The most distinctive feature of this site is a tryptophan that stands on the target's last helix, close to the chain's end. The target is the plasmid mobilization relaxosome protein MobC from Eubacteriales, possibly a single domain of it.

Target sequence: MYRTKKITVRLTDKEYAKLRKMSETSGLKMEPVIRKLLVGYEIRPRPNATYIKLIKELSAVGNNLNQIAHLANATGKITEDQWKKTHQLLEKIWDFCAYEL

The binder was an 85-residue, three-helix minibinder.

Starting design: MSKEDEEKEQMEKMLEKYKKNKNSLISKDFSERIIKFHQGHINILQKIIKSSDDPKYKKELKEHKIESKLRKIFFEKLLKLIEKQ

Backbone model:
């Protein structure tokens, strides 16, 4: 089998020591160790802008849920607008997760 | 087929896709936040249901509450799968 693609990487002392230990423990030279890691390892994609926006919205509304519950106790009412906004956020989250999965 | 049954079927399909791919932007932290948010939403709906005298409005809110409970369970299952990685 031909391996025609070559790259060069620079490693820190810690990175090199880790690779060397893997080589010694496995009985493989460093290049086969690197190839095994590539075959067995998955790098997750970067979060997109929609994901980051949803995390920010969750944090903002989540911090206020206890406050909303306390206000409901003190006044006896939560407005329809308040719970509908929460529901709309949950629908956005559901749509995102259904798409991503 | 009921609305609840359709949603459960969709949820099972989504879990199976995750098991096969194991390559998703949905993180442990994101899932934990969604679970807490669903619980808060359920709590709010329950308080409105208890205080309302409108039977039609109560029925609507109870349907939303059931939906949130199902989705919370879904994300709890997803979180367990994420933690197994």
């Amino acid at each position: 089998m031909y391996r025609t693609k070559k790259i060069t990487v620079r490693l820190t002392d810690k990175e090199y020591a880790k690779l060397r230990k893997m080589s010694e423990t496995s009985g493989l030279k460093m290049e086969p160790v690197i190839r095994k890691l590539l075959v067995g390892y998955e790098i997750r994609p970067r979060p997109n802008a929609t994901y980051i926006k949803l995390i920010k919205e969750l944090s903002a509304v989540g911090n206020n849920l206890n406050q909303i519950a306390h206000l409901a106790n003190a006044t006896g009412k939560i407005t329809e607008d308040q719970w509908k906004k929460t529901h709309q956020l949950l629908e956005k989250i559901w749509d995102f997760c259904a798409y991503e999965l | 087929m009921s609305k609840e049954d359709e949603e459960k079927e969709q949820m099972e399909k989504m879990l199976e896709k995750y098991k096969k791919n194991k390559n998703s932007l949905i993180s442990k932290d994101f899932s934990e936040r969604i679970i807490k948010f669903h619980q808060g939403h359920i709590n709010i709906l329950q308080k409105i249901i208890k205080s309302s005298d409108d039977p039609k409005y109560k029925k609507e809110l109870k349907e939303h509450k059931i939906e949130s409970k199902l989705r919370k369970i879904f994300f709890e299952k997803l979180l367990k799968l994420i933690e197994k990685q």

The tryptophan is the target's W94. With C97 and L101 it formed an apolar strip, which the starting binder met with M11 and M14 from helix 1 and F74 and F75 from helix 3. A second target tryptophan, W83, lay beside H87 and faced binder residues L45, I48, Y57, L61 and H64. Between them, binder helix 2 crossed a greasy stretch of the target that included Y51, L54, L58 and L65. Acidic residues E80 and E91 added negative charge.

No laboratory measurement was made: the structures were computed, and each effect was called from a structure prediction model's own confidence in the interface.

## F30K/L45V/F75M

The first candidate carried three swaps. On the binder, F30 in helix 2 had packed against the target's Y51, L54, I55, L58 and F96, L45 against W83, and F75 in helix 3 against W94 and C97. The candidate was expected to bind the target far more weakly than the starting design, which remained the incumbent. The model could not place the new side chains reliably, so their contacts are unknown. One likely reason is that K30 brought a charge into apolar surroundings, though the three swaps were not separated.

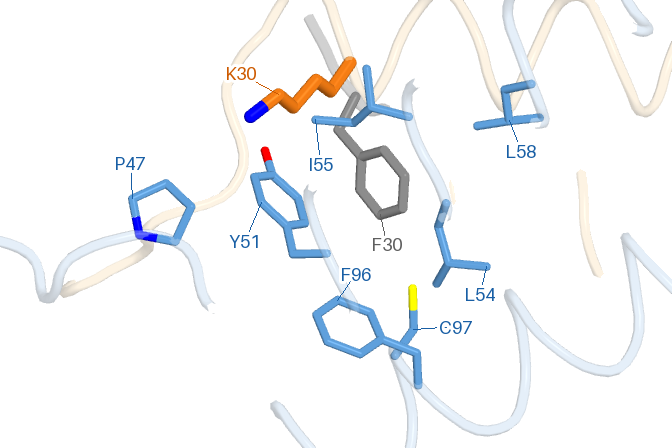
Close-up of F30K, laid onto the earlier design's pose, with target residues P47, Y51, L54, I55, L58, F96 and C97; old side chain gray, new one orange, target blue. Each close-up shows one of several predicted models, with close polar atoms joined by dashes; the discussion ignores those that don't recur across predictions.

## N21R/K47F

Binder N21, in the first loop, had only grazed the target's L101, while K47 in helix 2 had hydrogen-bonded to N73. With both swaps made, the binder was predicted to bind about equally well, and the incumbent was kept. R21 now hydrogen-bonded to the backbone of E100 and L101 but lay near the like-charged R44, and F47 packed on A72, N73 and G76. Binder I26 lost its contact with E100. The new contacts may have been offset by the repulsion at R44.

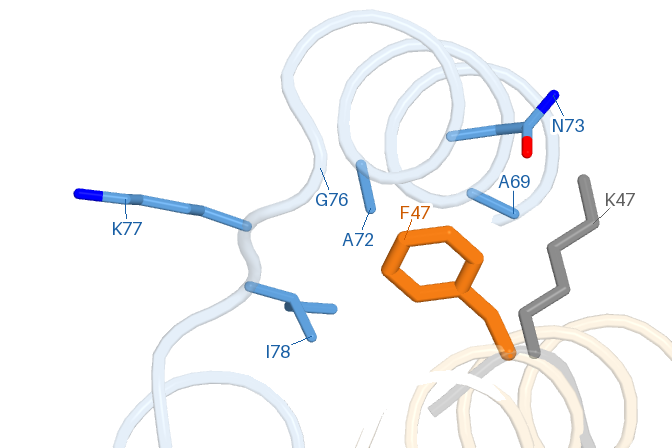
Close-up of K47F with target residues A69, A72, N73, G76, K77 and I78.

## I26K/R71N

Binder I26, in the first loop, had packed on the target's C97, E100 and L101. R71, in helix 3, had formed a salt bridge with E91 and lain against W94. This candidate was thought to leave the binder far less able to bind the target, so the incumbent stood. No dependable placement was obtained for either new residue. Asparagine has no charge to pair with E91, which may have contributed, but the share of each swap is unresolved.

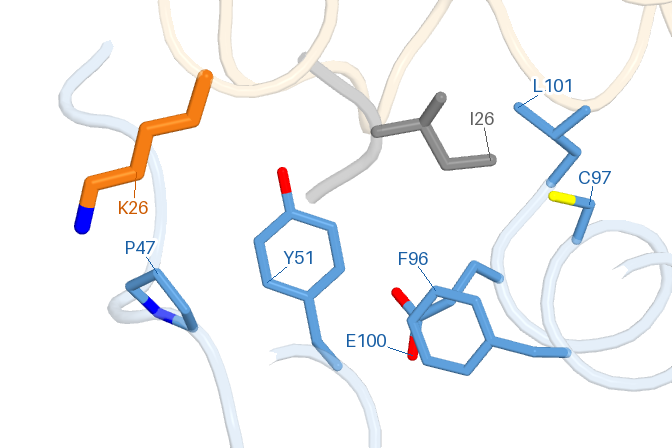
Close-up of I26K, laid onto the earlier design's pose, with target residues P47, Y51, F96, C97, E100 and L101.

## S27A/L78T

Binder S27, in the loop, had hydrogen-bonded to the target's Y51, and L78, near the end of helix 3, had made slight contact with L101. The computed effect on binding was strongly unfavorable, and the incumbent was unchanged. The modelled pose was too uncertain to show new contacts. Alanine cannot make the side-chain hydrogen bond, yet the modest contacts at these two positions do not explain so large a predicted loss.

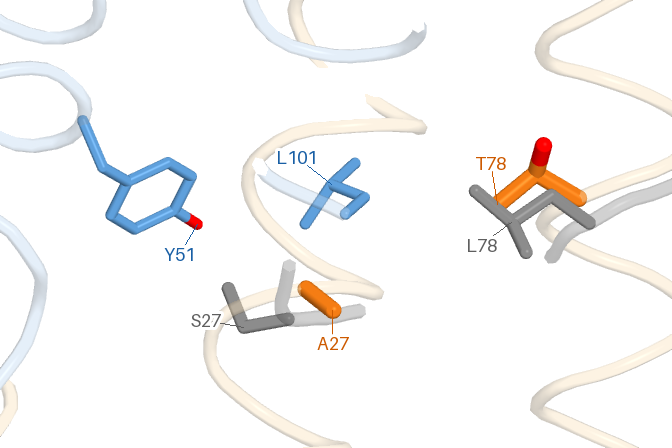
Close-up of S27A and L78T with target residues Y51 and L101.

## F37A/R71K

Binder F37, in the middle of helix 2, had packed on the target's L58, V61, L65, T86, L89 and L90. R71 had its salt bridge with E91 and its contact with W94. This candidate was expected to bind more tightly than the incumbent, and it became the new incumbent. A37 kept only light contact with L58, V61, L65 and L90. K71 still packed on W94, without the modelled salt bridge. Binder R33 gained L58 and H41 gained W83, while I26 lost E100. The smaller alanine may have let neighboring side chains settle closer, but the direct contacts alone would not have suggested a gain.

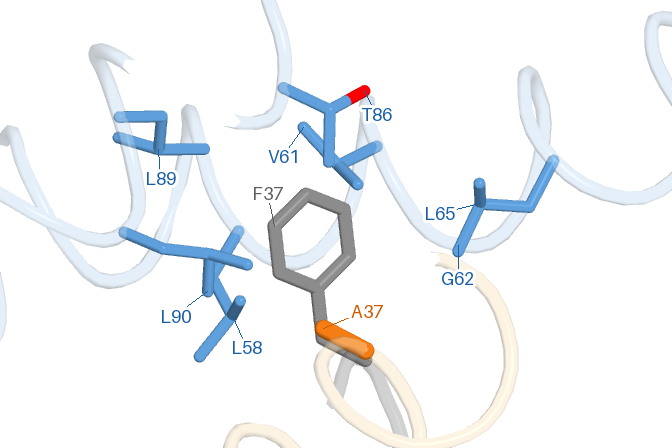
Close-up of F37A with target residues L58, V61, G62, L65, T86, L89 and L90.

## F30E/R33W

Binder F30 now packed on the target's Y51, I55, L58 and F96, and R33, also in helix 2, packed on L58 and hydrogen-bonded to S59. If both swaps were made, the binder was predicted to bind worse, and the incumbent was retained. E30 kept Y51 and I55 but lost L58 and F96, and W33 touched only S59. Binder Y18 and I26 both lost L101. A negative charge at position 30 probably suited these apolar neighbors poorly.

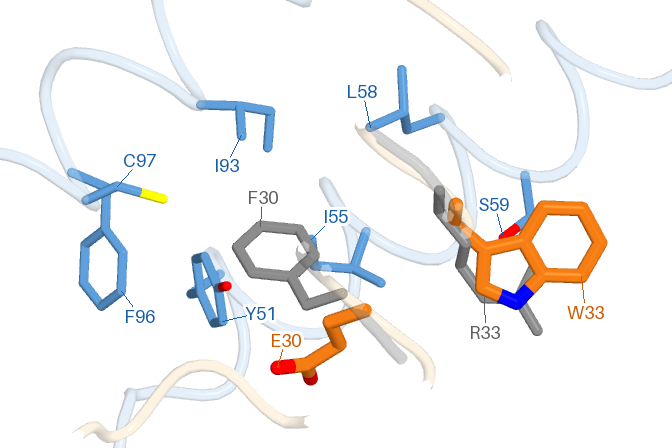
Close-up of F30E and R33W with target residues Y51, I55, L58, S59, I93, F96 and C97.

## G40K/F75L

Binder G40, in helix 2, had lain lightly against the target's L65, and F75 had packed on W94 and C97. The pair was thought to leave the binder far less able to bind, so the incumbent held its place. The prediction gave no trustworthy view of the new contacts. Glycine has no side chain, so a long, charged lysine may have been hard to fit beside L65; F75L also removed an aromatic ring, and the two effects cannot be divided.

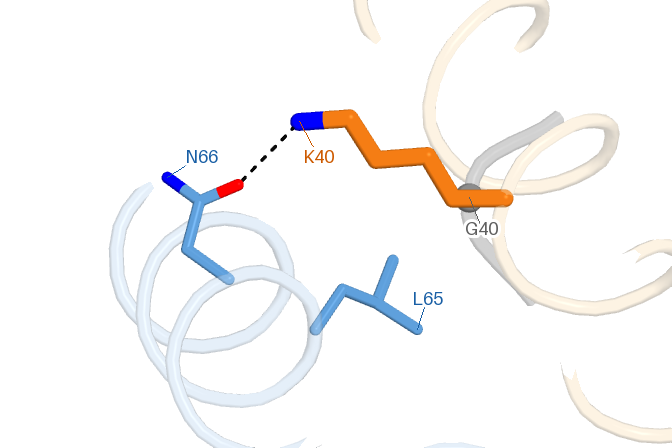
Close-up of G40K with target residues L65 and N66.

## I48L/K71W

Binder I48, in helix 2, had packed on the target's I78 and W83, and K71 on W94. The computed effect on binding was again strongly unfavorable, and the incumbent did not change. Where the new side chains would sit remained unclear. I48L was a mild change in chemistry, whereas K71W removed a positive charge from the neighborhood of E91, which may have mattered more.

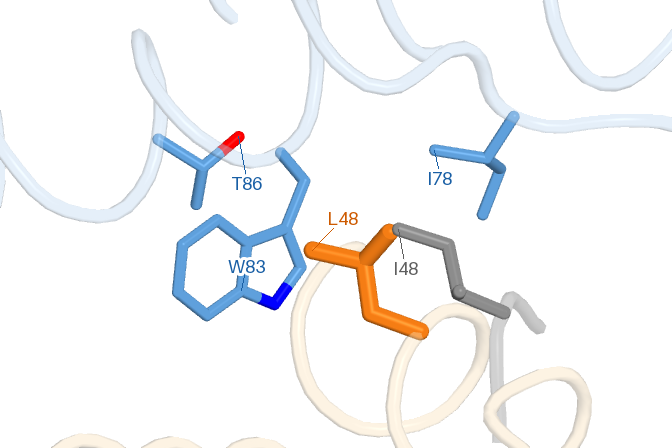
Close-up of I48L with target residues I78, W83 and T86.

## K22H/L25E

Binder K22, in the loop, had no lasting contact with the target. L25, nearby, had packed on P45 and hydrogen-bonded through its own backbone to Y51. The candidate was expected to bind about as tightly as the incumbent, which was kept. H22 also found no stable partner, and E25 moved to E100, without the bond to Y51. This edge of the interface may simply have contributed little.

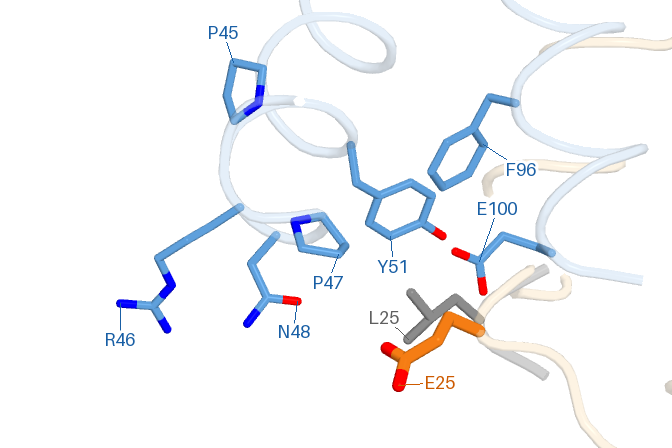
Close-up of L25E with target residues P45, R46, P47, N48, Y51, F96 and E100.

## L25M/F74I

L25 had the same contacts as before, and binder F74, in helix 3, had packed on the target's W94 and L101. With these swaps made, the binder was predicted to bind far worse, and the incumbent stayed. M25 packed on P47 and Y51 and kept its backbone hydrogen bond to Y51. I74 kept W94 but lost L101. Elsewhere, binder M11 lost W94, M14 lost L101, and F30 exchanged F96 for C97. Losing the aromatic ring at position 74 is a plausible cause, though not an isolated one.

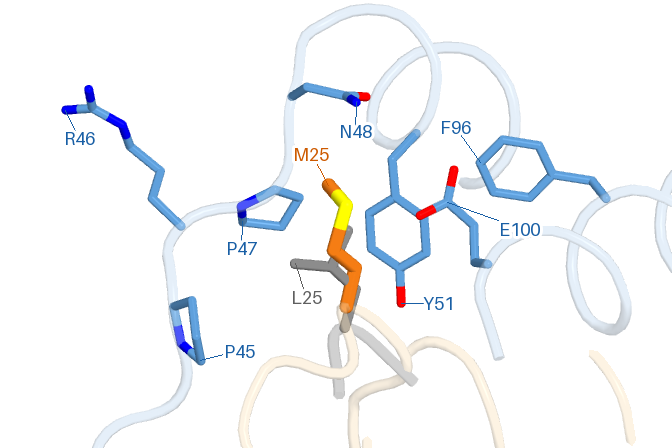
Close-up of L25M with target residues P45, R46, P47, N48, Y51, F96 and E100.

## L61D/K71G/F74K

All three swaps lay in binder helix 3. L61 had packed on the target's W83, K71 on W94, and F74 on W94 and L101. The candidate was thought to leave the binder far less able to bind, and the incumbent remained. Its interface could not be modelled with any certainty. D61 and K74 put charges where apolar side chains had met tryptophans, a likely but unseparated cause.

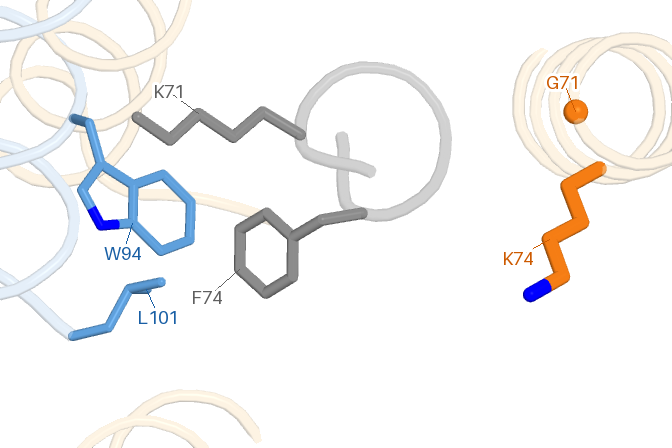
Close-up of F74K and K71G, laid onto the earlier design's pose, with target residues W94 and L101.

## K17Y/Y57R

Binder K17, in helix 1, had brushed the target's L101, and Y57, in helix 3, had both packed on and hydrogen-bonded to W83. The computed effect on binding was unfavorable, and the incumbent was not replaced. Y17 packed on L101, and R57 formed a salt bridge with E80 but gave up W83. That new charge pairing probably did not repay the lost aromatic contact.

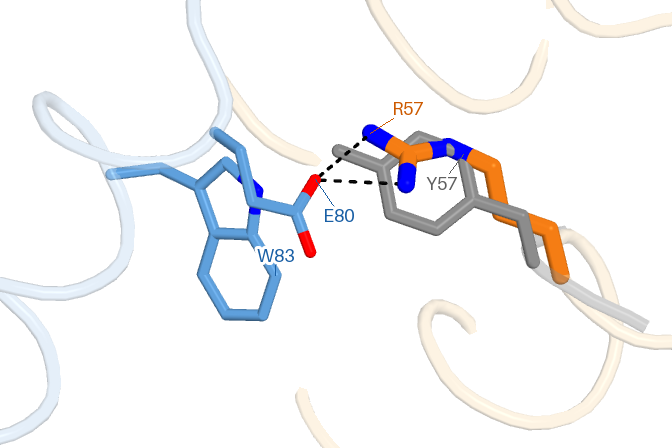
Close-up of Y57R with target residues E80 and W83.

## H41N/K71I

Binder H41, in helix 2, had packed on the target's W83, T86, H87 and L90, and K71 on W94. This candidate was expected to bind far more weakly than the incumbent, which stood. The model settled on no reliable arrangement for the new residues. Asparagine is smaller than histidine and lacks its ring, so it may have covered this patch poorly; the part played by K71I is unknown.

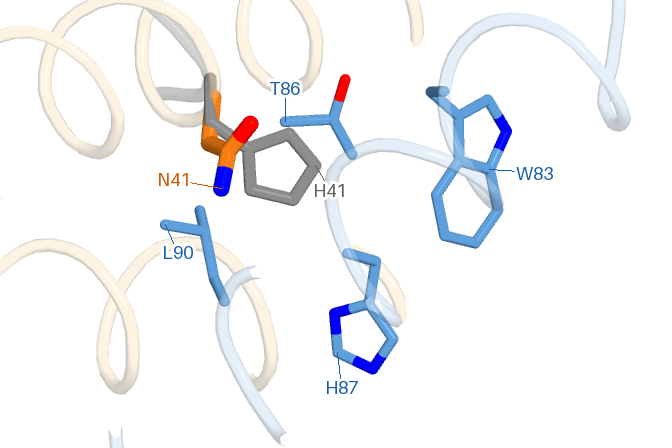
Close-up of H41N, laid onto the earlier design's pose, with target residues W83, T86, H87 and L90.

## I26F/S27N/H38Y

Binder I26 had packed on the target's C97 and L101, S27 had only skimmed Y51, and H38, in helix 2, had packed on L90. If the three swaps were made, the binder was predicted to bind better, and this candidate became the incumbent. F26 reached C97, E100 and L101, while N27 and Y38 kept the contacts of their predecessors. The side chains of binder N21 and N23 gained hydrogen bonds to the backbone of L101 and E100, and L25 gained Y51. F30 lost Y51, I55 and F96. The larger phenylalanine at position 26 may have covered more of the target's C-terminal end, but the swaps were not tested apart.

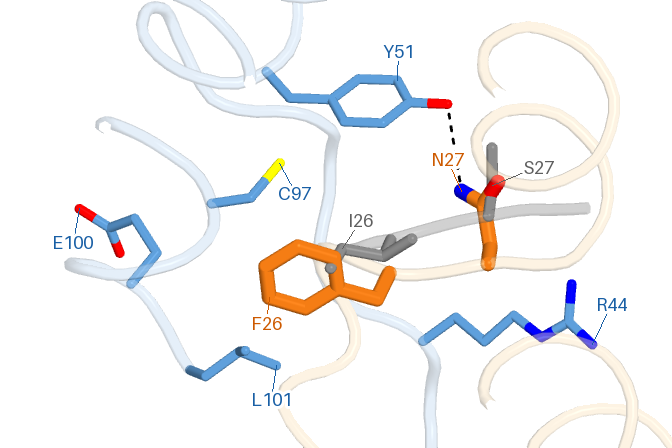
Close-up of I26F and S27N with target residues R44, Y51, C97, E100 and L101.

## H41F/K47F

Binder H41 now packed on the target's T86, H87 and L90, and K47 made slight contact with I78. The double swap was thought to leave the binder better able to bind, and it was carried forward. F41 held T86, H87 and L90 and added W83, while F47 packed on G76 and I78. Binder I44 gained L65, and H64 lost H87. Apolar aromatic rings plausibly suited these surfaces better than the polar side chains they replaced.

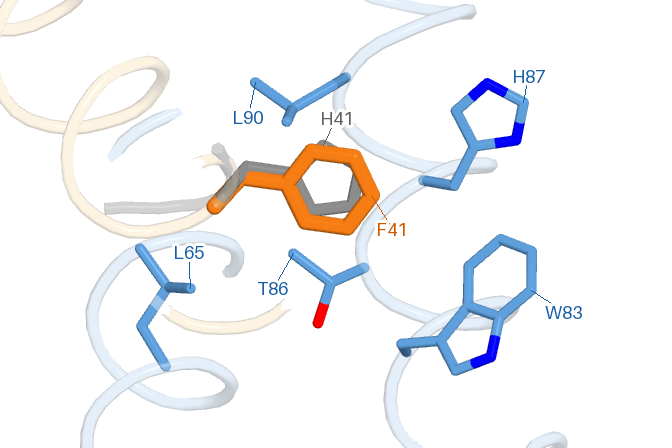
Close-up of H41F with target residues L65, W83, T86, H87 and L90.

## F30Y/E67R

Binder F30 now packed on the target's L54, L58 and C97, and E67, in helix 3, lay near the like-charged E91. The computed effect on binding was favorable, and this candidate became the incumbent. Y30 packed on Y51, L54 and I55, while R67 had no lasting partner. Binder Q10 gained a hydrogen bond to W94 and M14 gained C97, but E7 now sat near E91. Y18 lost L101, and N21 and N23 lost their backbone hydrogen bonds. Removing the negative charge at position 67 may have eased repulsion, though F30Y could equally have contributed.

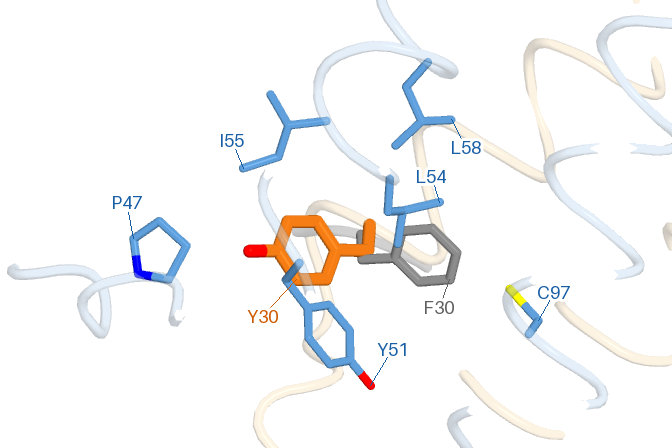
Close-up of F30Y with target residues P47, Y51, L54, I55, L58 and C97.

## F26V/L45Y

Binder F26 had come to pack on the target's Y51, L54, C97 and L101, and L45 on W83. The candidate was expected to bind more weakly than the incumbent, which was kept. V26 touched C97, E100 and L101 but no longer Y51 or L54. Y45 stayed on W83 and added a hydrogen bond to H87. Binder L25 gained E100, and N27 packed on and hydrogen-bonded to Y51. M14 lost C97, K17 its hydrogen bond to the backbone of Y99, and E60 its contact with W83. The smaller valine probably filled the site less well.

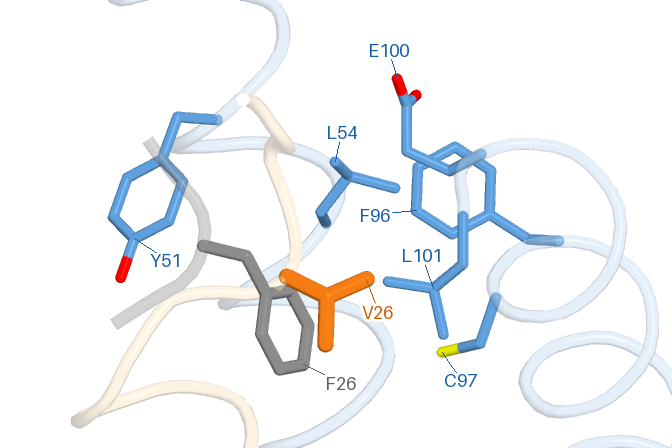
Close-up of F26V with target residues Y51, L54, F96, C97, E100 and L101.

## The final design

The best design overall was therefore the F30Y/E67R candidate, which also carried F37A, R71K, I26F, S27N, H38Y, H41F and K47F. It was predicted to bind far better than the starting design.

Final design: MSKEDEEKEQMEKMLEKYKKNKNSLFNKDYSERIIKAYQGFINILQFIIKSSDDPKYKKELKEHKIRSKLKKIFFEKLLKLIEKQ

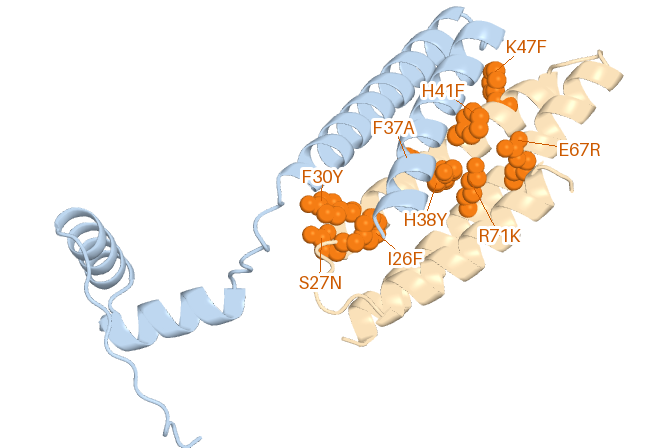
The whole final complex, target pale blue and binder pale orange, with side chains that differ from the start shown as orange spheres.

## What this target wants from a binder

The predictions favored a binder that covered both target tryptophans with apolar and aromatic side chains. Around W94, C97 and L101, they favored keeping M11, M14, F74 and F75: every candidate that changed F74 or F75 was predicted to be far worse, although always alongside other swaps. At position 26, phenylalanine appeared in a gain, while lysine and valine appeared in losses.

Around W83, the predictions favored keeping L45, I48, Y57 and L61, with phenylalanine at position 41 in preference to asparagine. At position 30, facing Y51, L54 and I55, an aromatic residue was favored and either charge was best avoided. Position 37 tolerated a small alanine, and G40 was best left alone.

Charge mattered near E91. At position 71, lysine appeared in a gain and was modelled in a salt bridge with E91 in the final design, whereas asparagine, tryptophan, glycine and isoleucine all appeared in large predicted losses. Negative charge facing E91 or E80 is a reasonable thing to avoid, and binder E7 and E60 still sat near those residues. The loop edge at position 25 seemed more forgiving, since glutamate there changed little. Because swaps were always made together, these preferences remain inferences about combinations, not proven effects of single residues.